# Exploring mutations in a nanobody against a Toprim domain-containing protein

The target is a Toprim domain-containing protein from a Thermoproteota archaeon.

Target sequence: MTQIKDHPRHRNRISFLTKEKLEEIMDWAKALSELAAEESCTIIVEGQRDMSSLRSLGVKGNYEFVREIIQSLKEGLQDEFNGHTYVILTDFDREGKLLHLNLKTMLSSLGAKIIEWPRTRYLKLGLPPKIEEAYNFVSKRRNK

Starting nanobody, numbered sequentially along the chain: EVQLVESGGGLVQAGGSLRLSCVASGITSGLFNMAWYRQPPGNERDWVATIGEVSTKYADSVKGRFTVSRDNAKNTLYLQMNSLEPEDTATYYCWDKFRGIWGQGTLVTVSS

Predicted complex (target, then binder):
């Protein structure tokens, strides 16, 4: 809200999330945590800051980094992917979208199953395109 | 620098048990994603088990017989192997998935 006539100065303000939006985000985190608790389901992220952000948001589960996946493939260690399920939460910038497509293609060719709803729902929740920023985004906009 | 050292291998009769250890040195924060692999004589390395933060995965050939565990206070990964079969004969390696580092291996021989 901008008050032009009466009040000259606007503070740097962050709009709080509505109760409904916050509940949608928390429900997403809970549903993903339940999915990731399955023995064969792993969340792939780009780095430690992404993992820390999602954990702080309440997403529990097994995490692997893109570099771990790439290292295993370089070593010829492909057996563990067959019959296992992955969720890919790389960033939503151009580079992260390419990583998602490439990982999805490679892992699917090795017999892995890719579950897409956590990724496709993430942006619809209004969360930042960089996964590492998700917790801070919510934290700064949470009305206590 | 980080180093992994496996131990606990040896000769065991079929049906017997062994517990392997993999001690990590040069770290203070504990172990993260870890795995066991094995290399049978004259063959490629085969995946045995992976342990993450909340759960484990096992190759079909070892499910129900092998258990992986981790003690981060001691920076140690374990593999409990029960109901051993001659086909389990191999050099067993721990693999630090996060750092991309192998241990030197420990030999397990299962006799009939």
């Amino acid at each position: 809200m901008t008050q032009i006539k009466d009040h000259p100065r606007h503070r740097n303000r962050i709009s709080f999330l509505t109760k409904e939006k916050l509940e949608e985000i928390m429900d997403w985190a809970k549903a993903l945590s339940e999915l990731a608790a399955e023995e064969s389901c792993t969340i792939i992220v780009e780095g430690q800051r992404d993992m820390s952000s999602l954990r702080s948001l309440g997403v529990k589960g097994n995490y692997e980094f893109v570099r771990e996946i790439i290292q295993s493939l370089k070593e010829g260690l492909q057996d563990e992917f067959n019959g296992h399920t992955y969720v890919i939460l790389t960033d939503f910038d151009r580079e992260g979208k390419l990583l998602h497509l490439n990982l999805k293609t490679m892992l699917s060719s090795l017999g892995a199953k890719i579950i897409e709803w956590p990724r496709t729902r993430y942006l619809k929740l209004g969360l930042p395109p960089k996964i590492e920023e998700a917790y801070n985004f919510v934290s700064k906009r949470r009305n206590k | 620098e980080v180093q992994l050292v496996e131990s606990g291998g040896g000769l065991v009769q079929a049906g017997g048990s062994l517990r392997l250890s993999c001690v990590a040195s040069g770290i203070t924060s504990g172990l993260f994603n870890m795995a066991w692999y094995r290399q049978p004589p004259g063959n490629e390395r085969d995946w045995v088990a992976t342990i993450g933060e909340v759960s484990t995965k096992y190759a079909d050939s070892v499910k129900g017989r092998f258990t992986v565990s981790r003690d981060n206070a001691k920076n140690t990964l374990y593999l409990q192997m029960n109901s051993l079969e001659p086909e389990d004969t191999a050099t067993y390696y721990c693999w630090d998935k996060f750092r991309g580092i192998w241990g030197q291996g420990t030999l397990v021989t299962v006799s009939s």

All structures and outcomes here are computed predictions, and none has been tested experimentally.

## Round 1: F32W

What happens when the binder's Phe32, in CDR1, grows into tryptophan?

Result: The variant ranks far lower than the starting design. Phe32 lies against the target's Met51 and Phe65, a hydrophobic pairing. Tryptophan keeps Met51 and adds a hydrogen bond to the target's Glu68, but loses Phe65. The larger ring probably fits this patch less well.

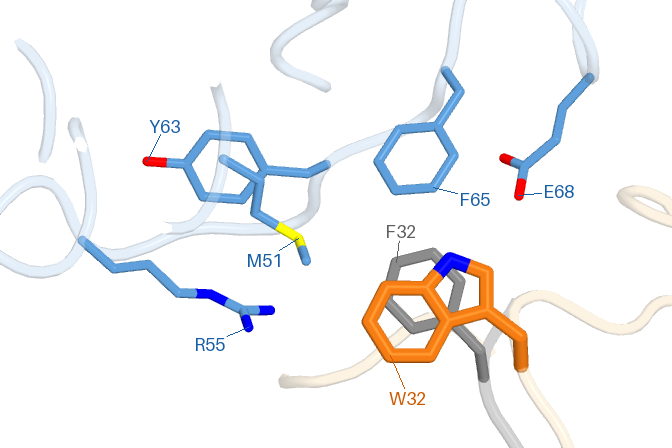
F32W near the target's Met51, Phe65 and Glu68, with the old side chain in gray, the new one in orange and target residues in blue. The close-ups each come from a single predicted structure, whose polar contacts are dashed; a bond that most other predictions lack is treated as absent in the text.

## Round 2: N33Y

How does tyrosine fare in place of the neighboring Asn33?

Result: Predicted affinity decreases sharply. Asn33 hydrogen-bonds to the backbone of the target's Tyr63, and both rests against and hydrogen-bonds to Glu68. With tyrosine, the binder cannot be placed reliably, which suggests that the ring cannot stand in for a compact amide.

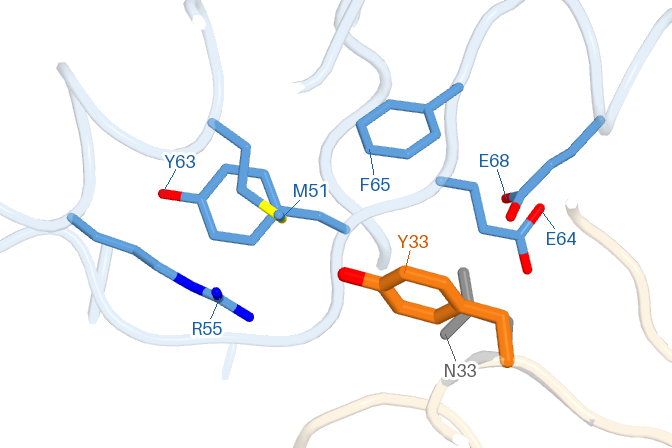
N33Y laid onto the earlier design's pose, near the target's Tyr63, Glu64 and Glu68.

## Round 3: F98I

What follows if Phe98, in CDR3, becomes isoleucine?

Result: The design ranks far worse. Phe98 nestles against the target's Phe65, Arg67 and Glu68, with a backbone hydrogen bond to Glu68. The variant has no dependable binding geometry. Isoleucine is also hydrophobic, so its shape, branched close to the backbone, may be the difficulty.

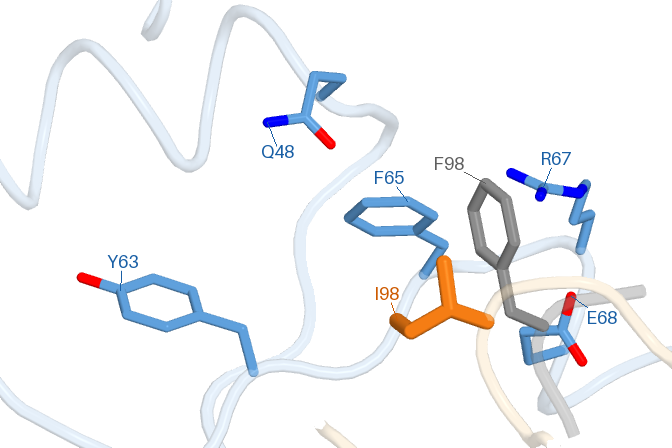
F98I beside the target's Phe65, Arg67 and Glu68.

## Round 4: T56D

What does a negative charge do at CDR2 position 56?

Result: The predicted effect is negative. Neither threonine nor aspartate makes a lasting contact with the target, yet the binder's Phe32 loses its packing against Met51 and Phe65. The effect seems indirect, and the contacts do not show how it arises.

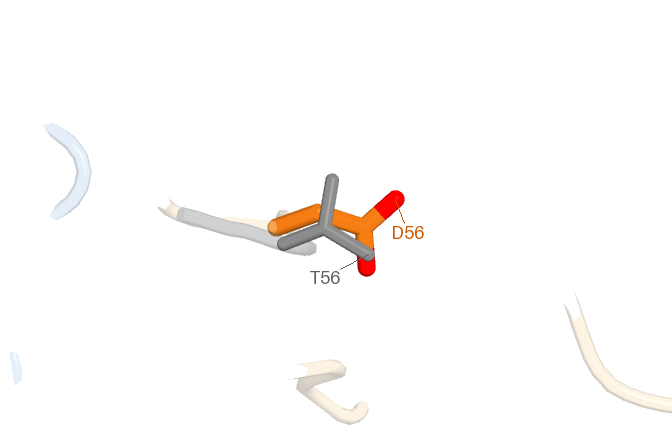
T56D, with no target residue close enough to be drawn.

## Round 5: K97N

How does the design respond when Lys97, in CDR3, becomes asparagine?

Result: The modelled interface deteriorates severely. Lys97 forms salt bridges with two target glutamates, Glu64 on a strand and Glu80 on a helix. With asparagine, the binder's position becomes uncertain, plausibly because a short, neutral side chain cannot span these two acids.

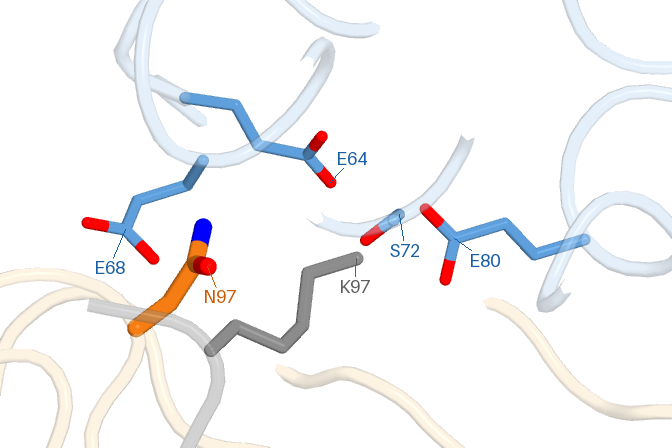
K97N with the target's Glu64, Glu68 and Glu80.

## Round 6: F32Y/N33M

What if CDR1 takes tyrosine at position 32 and methionine at 33 together?

Result: The pair ranks far lower, and no trustworthy arrangement of the complex emerges. Tyrosine adds a hydroxyl to the ring that met the target's Met51 and Phe65, while methionine removes the amide that bonded to Tyr63 and Glu68. Either mutation, or both, could be responsible.

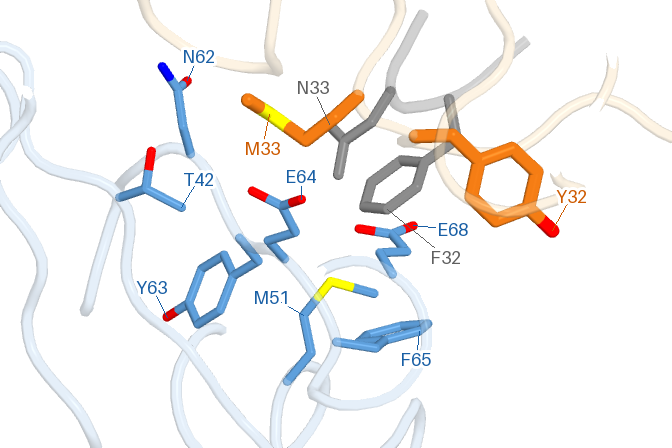
F32Y/N33M near the target's Met51, Tyr63, Phe65 and Glu68.

## Round 7: K57Q

What comes of exchanging Lys57, in CDR2, for glutamine?

Result: The ranking is about the same. Lysine hydrogen-bonds to the target's Thr42 and leans on His84. Glutamine gives up that bond but lies against both Ser40 and His84, so the charge seems dispensable in this setting. The mutation is not kept.

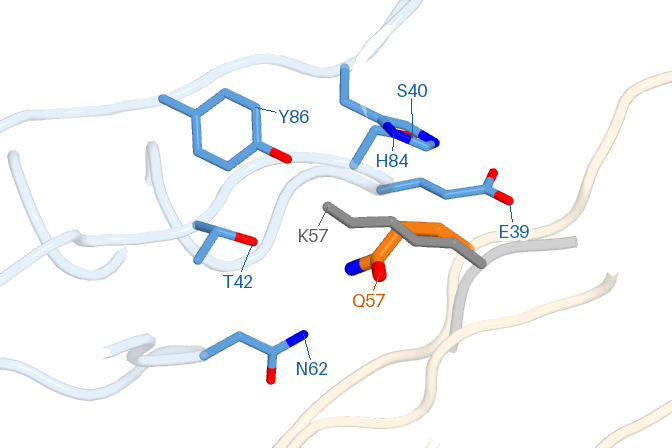
K57Q among the target's Ser40, Thr42 and His84.

## Round 8: N33A/G100N

How do alanine at CDR1 position 33 and asparagine at CDR3 position 100 fare together?

Result: Predicted affinity decreases steeply, leaving the binder without a well-defined placement. Alanine cannot make Asn33's side-chain hydrogen bonds. Gly100 only grazes the target's Gln71, but replacing a glycine can restrict a loop's shape. The two effects cannot be separated, and the starting design is still the best design so far.

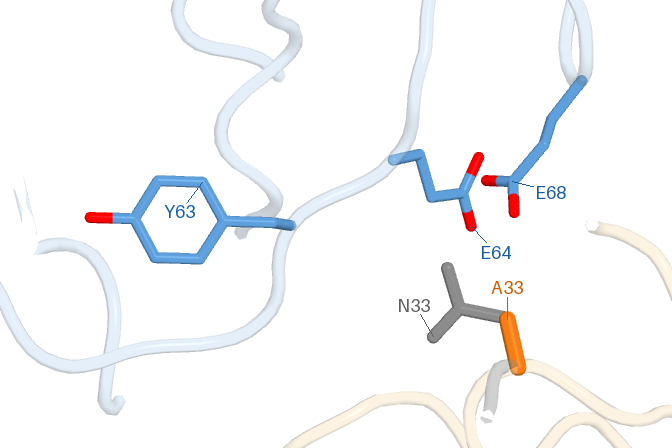
N33A laid onto the earlier design's pose, near the target's Tyr63, Glu64 and Glu68.

## Round 9: G52E

What happens when Gly52, in CDR2, becomes glutamate?

Result: The variant ranks higher and becomes the best design so far. Glycine only brushes the target's Asn62, whereas glutamate hydrogen-bonds to Thr42 and packs against Asn62 and Glu64. Filling this space apparently outweighs having a negative charge close to Glu64.

Elsewhere, the binder's Thr50 gains packing against the target's Glu80 and its Trp102 gains a hydrogen bond to Glu75, while its Glu53 loses a backbone hydrogen bond to Asn62.

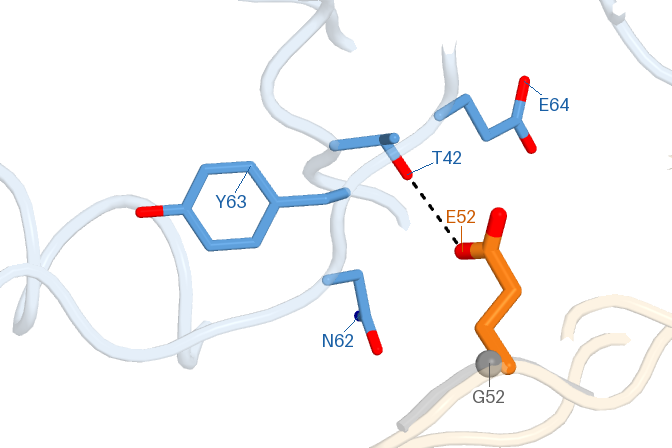
G52E beside the target's Thr42, Asn62 and Glu64.

## Round 10: R99N

With G52E carried forward, what does asparagine do in place of Arg99 in CDR3?

Result: The design ranks worse than the best design so far. Arginine makes only glancing contact with the target's Arg67 and Gln71, and asparagine with Arg67 alone. However, the binder's Phe98 loses its backbone hydrogen bond to Glu68, and Trp102 its bond to Glu75. Arg99 may help by holding CDR3 in shape.

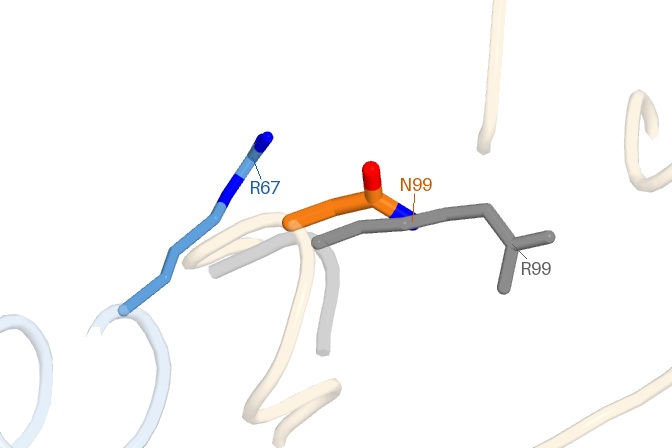
R99N near the target's Arg67.

## Round 11: N33D

How does aspartate, nearly identical in shape, fare in place of Asn33?

Result: The predicted effect is strongly negative, and the binder's placement is again unreliable. Asparagine's amide can donate hydrogen bonds to the target's Tyr63 backbone and Glu68. Charged aspartate cannot, and would be expected to repel Glu68. Every replacement tried here lacks that amide, which may be their shared weakness.

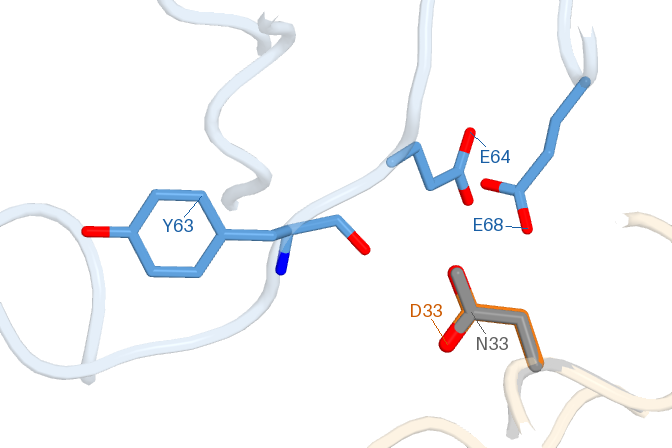
N33D laid onto the earlier design's pose, near the target's Tyr63, Glu64 and Glu68.

## Round 12: F98Q

What if CDR3 position 98 turns polar, with glutamine?

Result: This variant ranks far lower. In the best design so far, Phe98 sits against the target's Phe65 and Glu68 and makes backbone hydrogen bonds with Arg67 and Glu68. Glutamine retains only a faint contact with Glu68, and is probably a poor partner for Phe65.

The losses spread: the binder's Phe32 no longer packs against Phe65, nor Asn33 against Glu68, and Trp47 loses a backbone hydrogen bond to the target's Asp79.

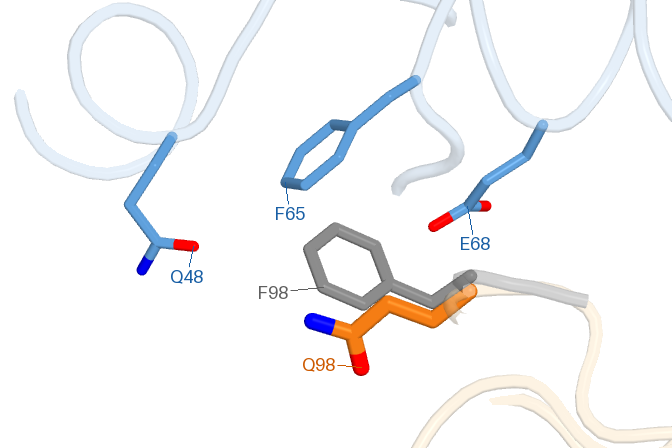
F98Q near the target's Phe65 and Glu68.

## Round 13: F98L

What does leucine do at the same position?

Result: The modelled interface improves, and F98L joins G52E in the best design so far. Leucine preserves the packing against the target's Phe65 and Glu68, and its backbone hydrogen bonds now involve Arg67 and Gln71. The binder's Lys97 gains packing against Glu68, though Trp47 loses its backbone bond to Asp79.

An aromatic ring is thus not required. Leucine, like phenylalanine, branches one carbon farther out than isoleucine, which may explain why these two isomers fare so differently.

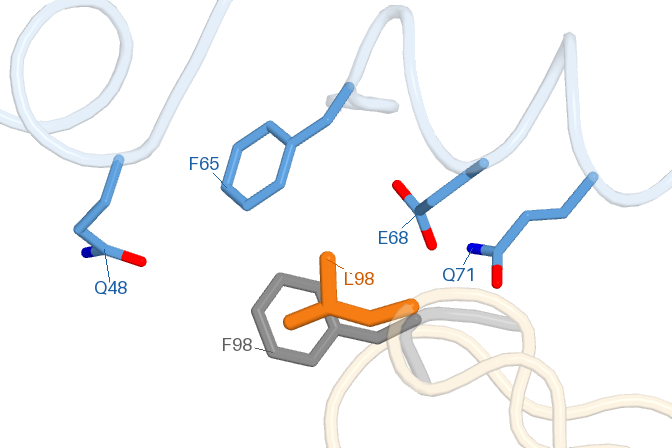
F98L beside the target's Phe65, Glu68 and Gln71.

## Round 14: E52K/K57R

How does the design respond to lysine at 52 and arginine at 57, both in CDR2?

Result: Predicted affinity increases, and both mutations are carried forward. Lys52 keeps glutamate's hydrogen bond to the target's Thr42 and its packing against Asn62, while replacing the like-charge encounter with Glu64 by a salt bridge.

In the preceding design, Lys57 lies against the target's Glu80 and His84 and forms a salt bridge with Glu80. Arg57 trades that bridge for hydrogen bonds to His84 and to the backbones of Glu80 and Asn82, and still rests on His84. Both changes look chemically favorable, but neither is tested alone, so the credit belongs to the pair.

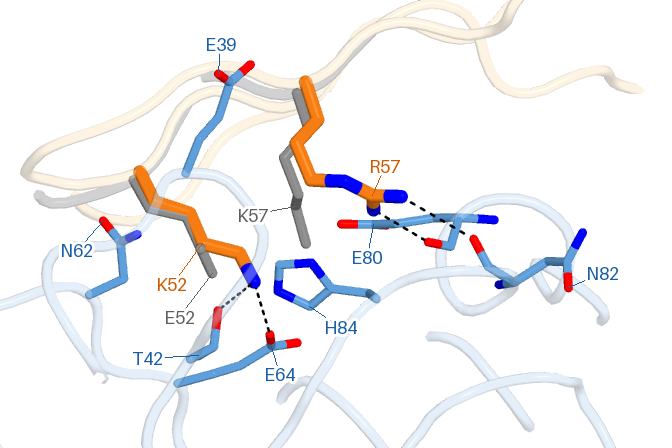
E52K/K57R with the target's Thr42, Asn62, Glu64, Glu80, Asn82 and His84.

## Round 15: L98A

What follows when Leu98 is trimmed to alanine?

Result: The variant ranks far worse than the best design so far. Leucine's packing against the target's Phe65 and Glu68 and its backbone hydrogen bonds give way to marginal contact with Arg67 and Glu68. The binder's Phe32 also comes away from Met51, Tyr63 and Phe65. A methyl group seems too small to support this hydrophobic cluster.

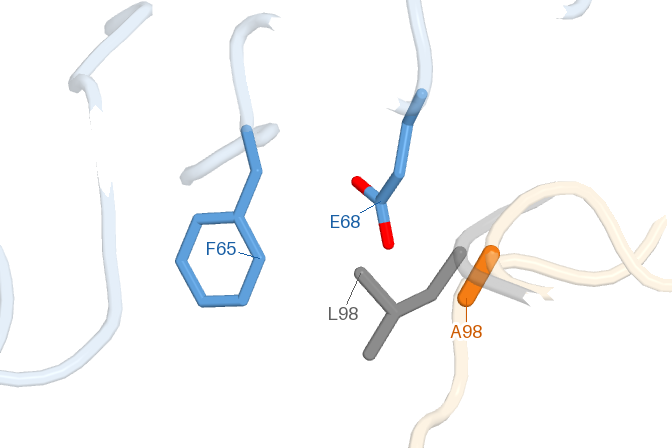
L98A near the target's Phe65 and Glu68.

## The best design overall

The best design comes from round 14 and carries G52K/K57R/F98L relative to the start. It ranks far higher than the starting nanobody, and its interface is predicted with confidence.

Final sequence: EVQLVESGGGLVQAGGSLRLSCVASGITSGLFNMAWYRQPPGNERDWVATIKEVSTRYADSVKGRFTVSRDNAKNTLYLQMNSLEPEDTATYYCWDKLRGIWGQGTLVTVSS

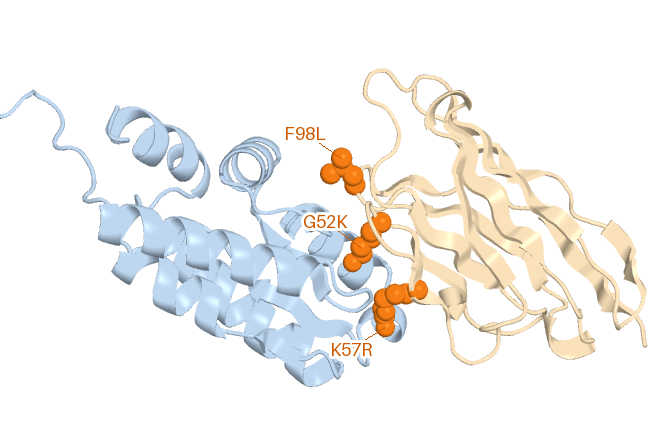
The whole final complex, with the target in pale blue, the binder in pale orange and side chains that differ from the start as orange spheres.

## What this target wants from a binder

The predictions favor well-fitted hydrophobic side chains around the target's Phe65: phenylalanine at binder position 32 and leucine at 98, where phenylalanine is the next choice. Beside them, they favor asparagine at 33 to hydrogen-bond with the Tyr63 backbone and Glu68.

The target's Glu64 and Glu80 appear to want long, positive partners, with the binder's Lys97 bridging both. Position 52 does better with a long side chain reaching Thr42 and Asn62 than with glycine, and the preferred combination is Lys52 with Arg57.

Other modelled contacts are untested by mutation. The binder's Tyr37, Trp95 and Trp102 gather around the target's Leu77, Trp47 and Thr50 meet Glu80, Glu53 pairs with Arg55, and Val54 and Ser55 bond to Asn62.

The predictions argue against tryptophan at binder position 32, replacing the amide at 33, asparagine at 97, and isoleucine, glutamine or alanine at 98. They also favor keeping Thr56 and Arg99, which contact the target little or not at all, yet whose tested replacements cost contacts elsewhere.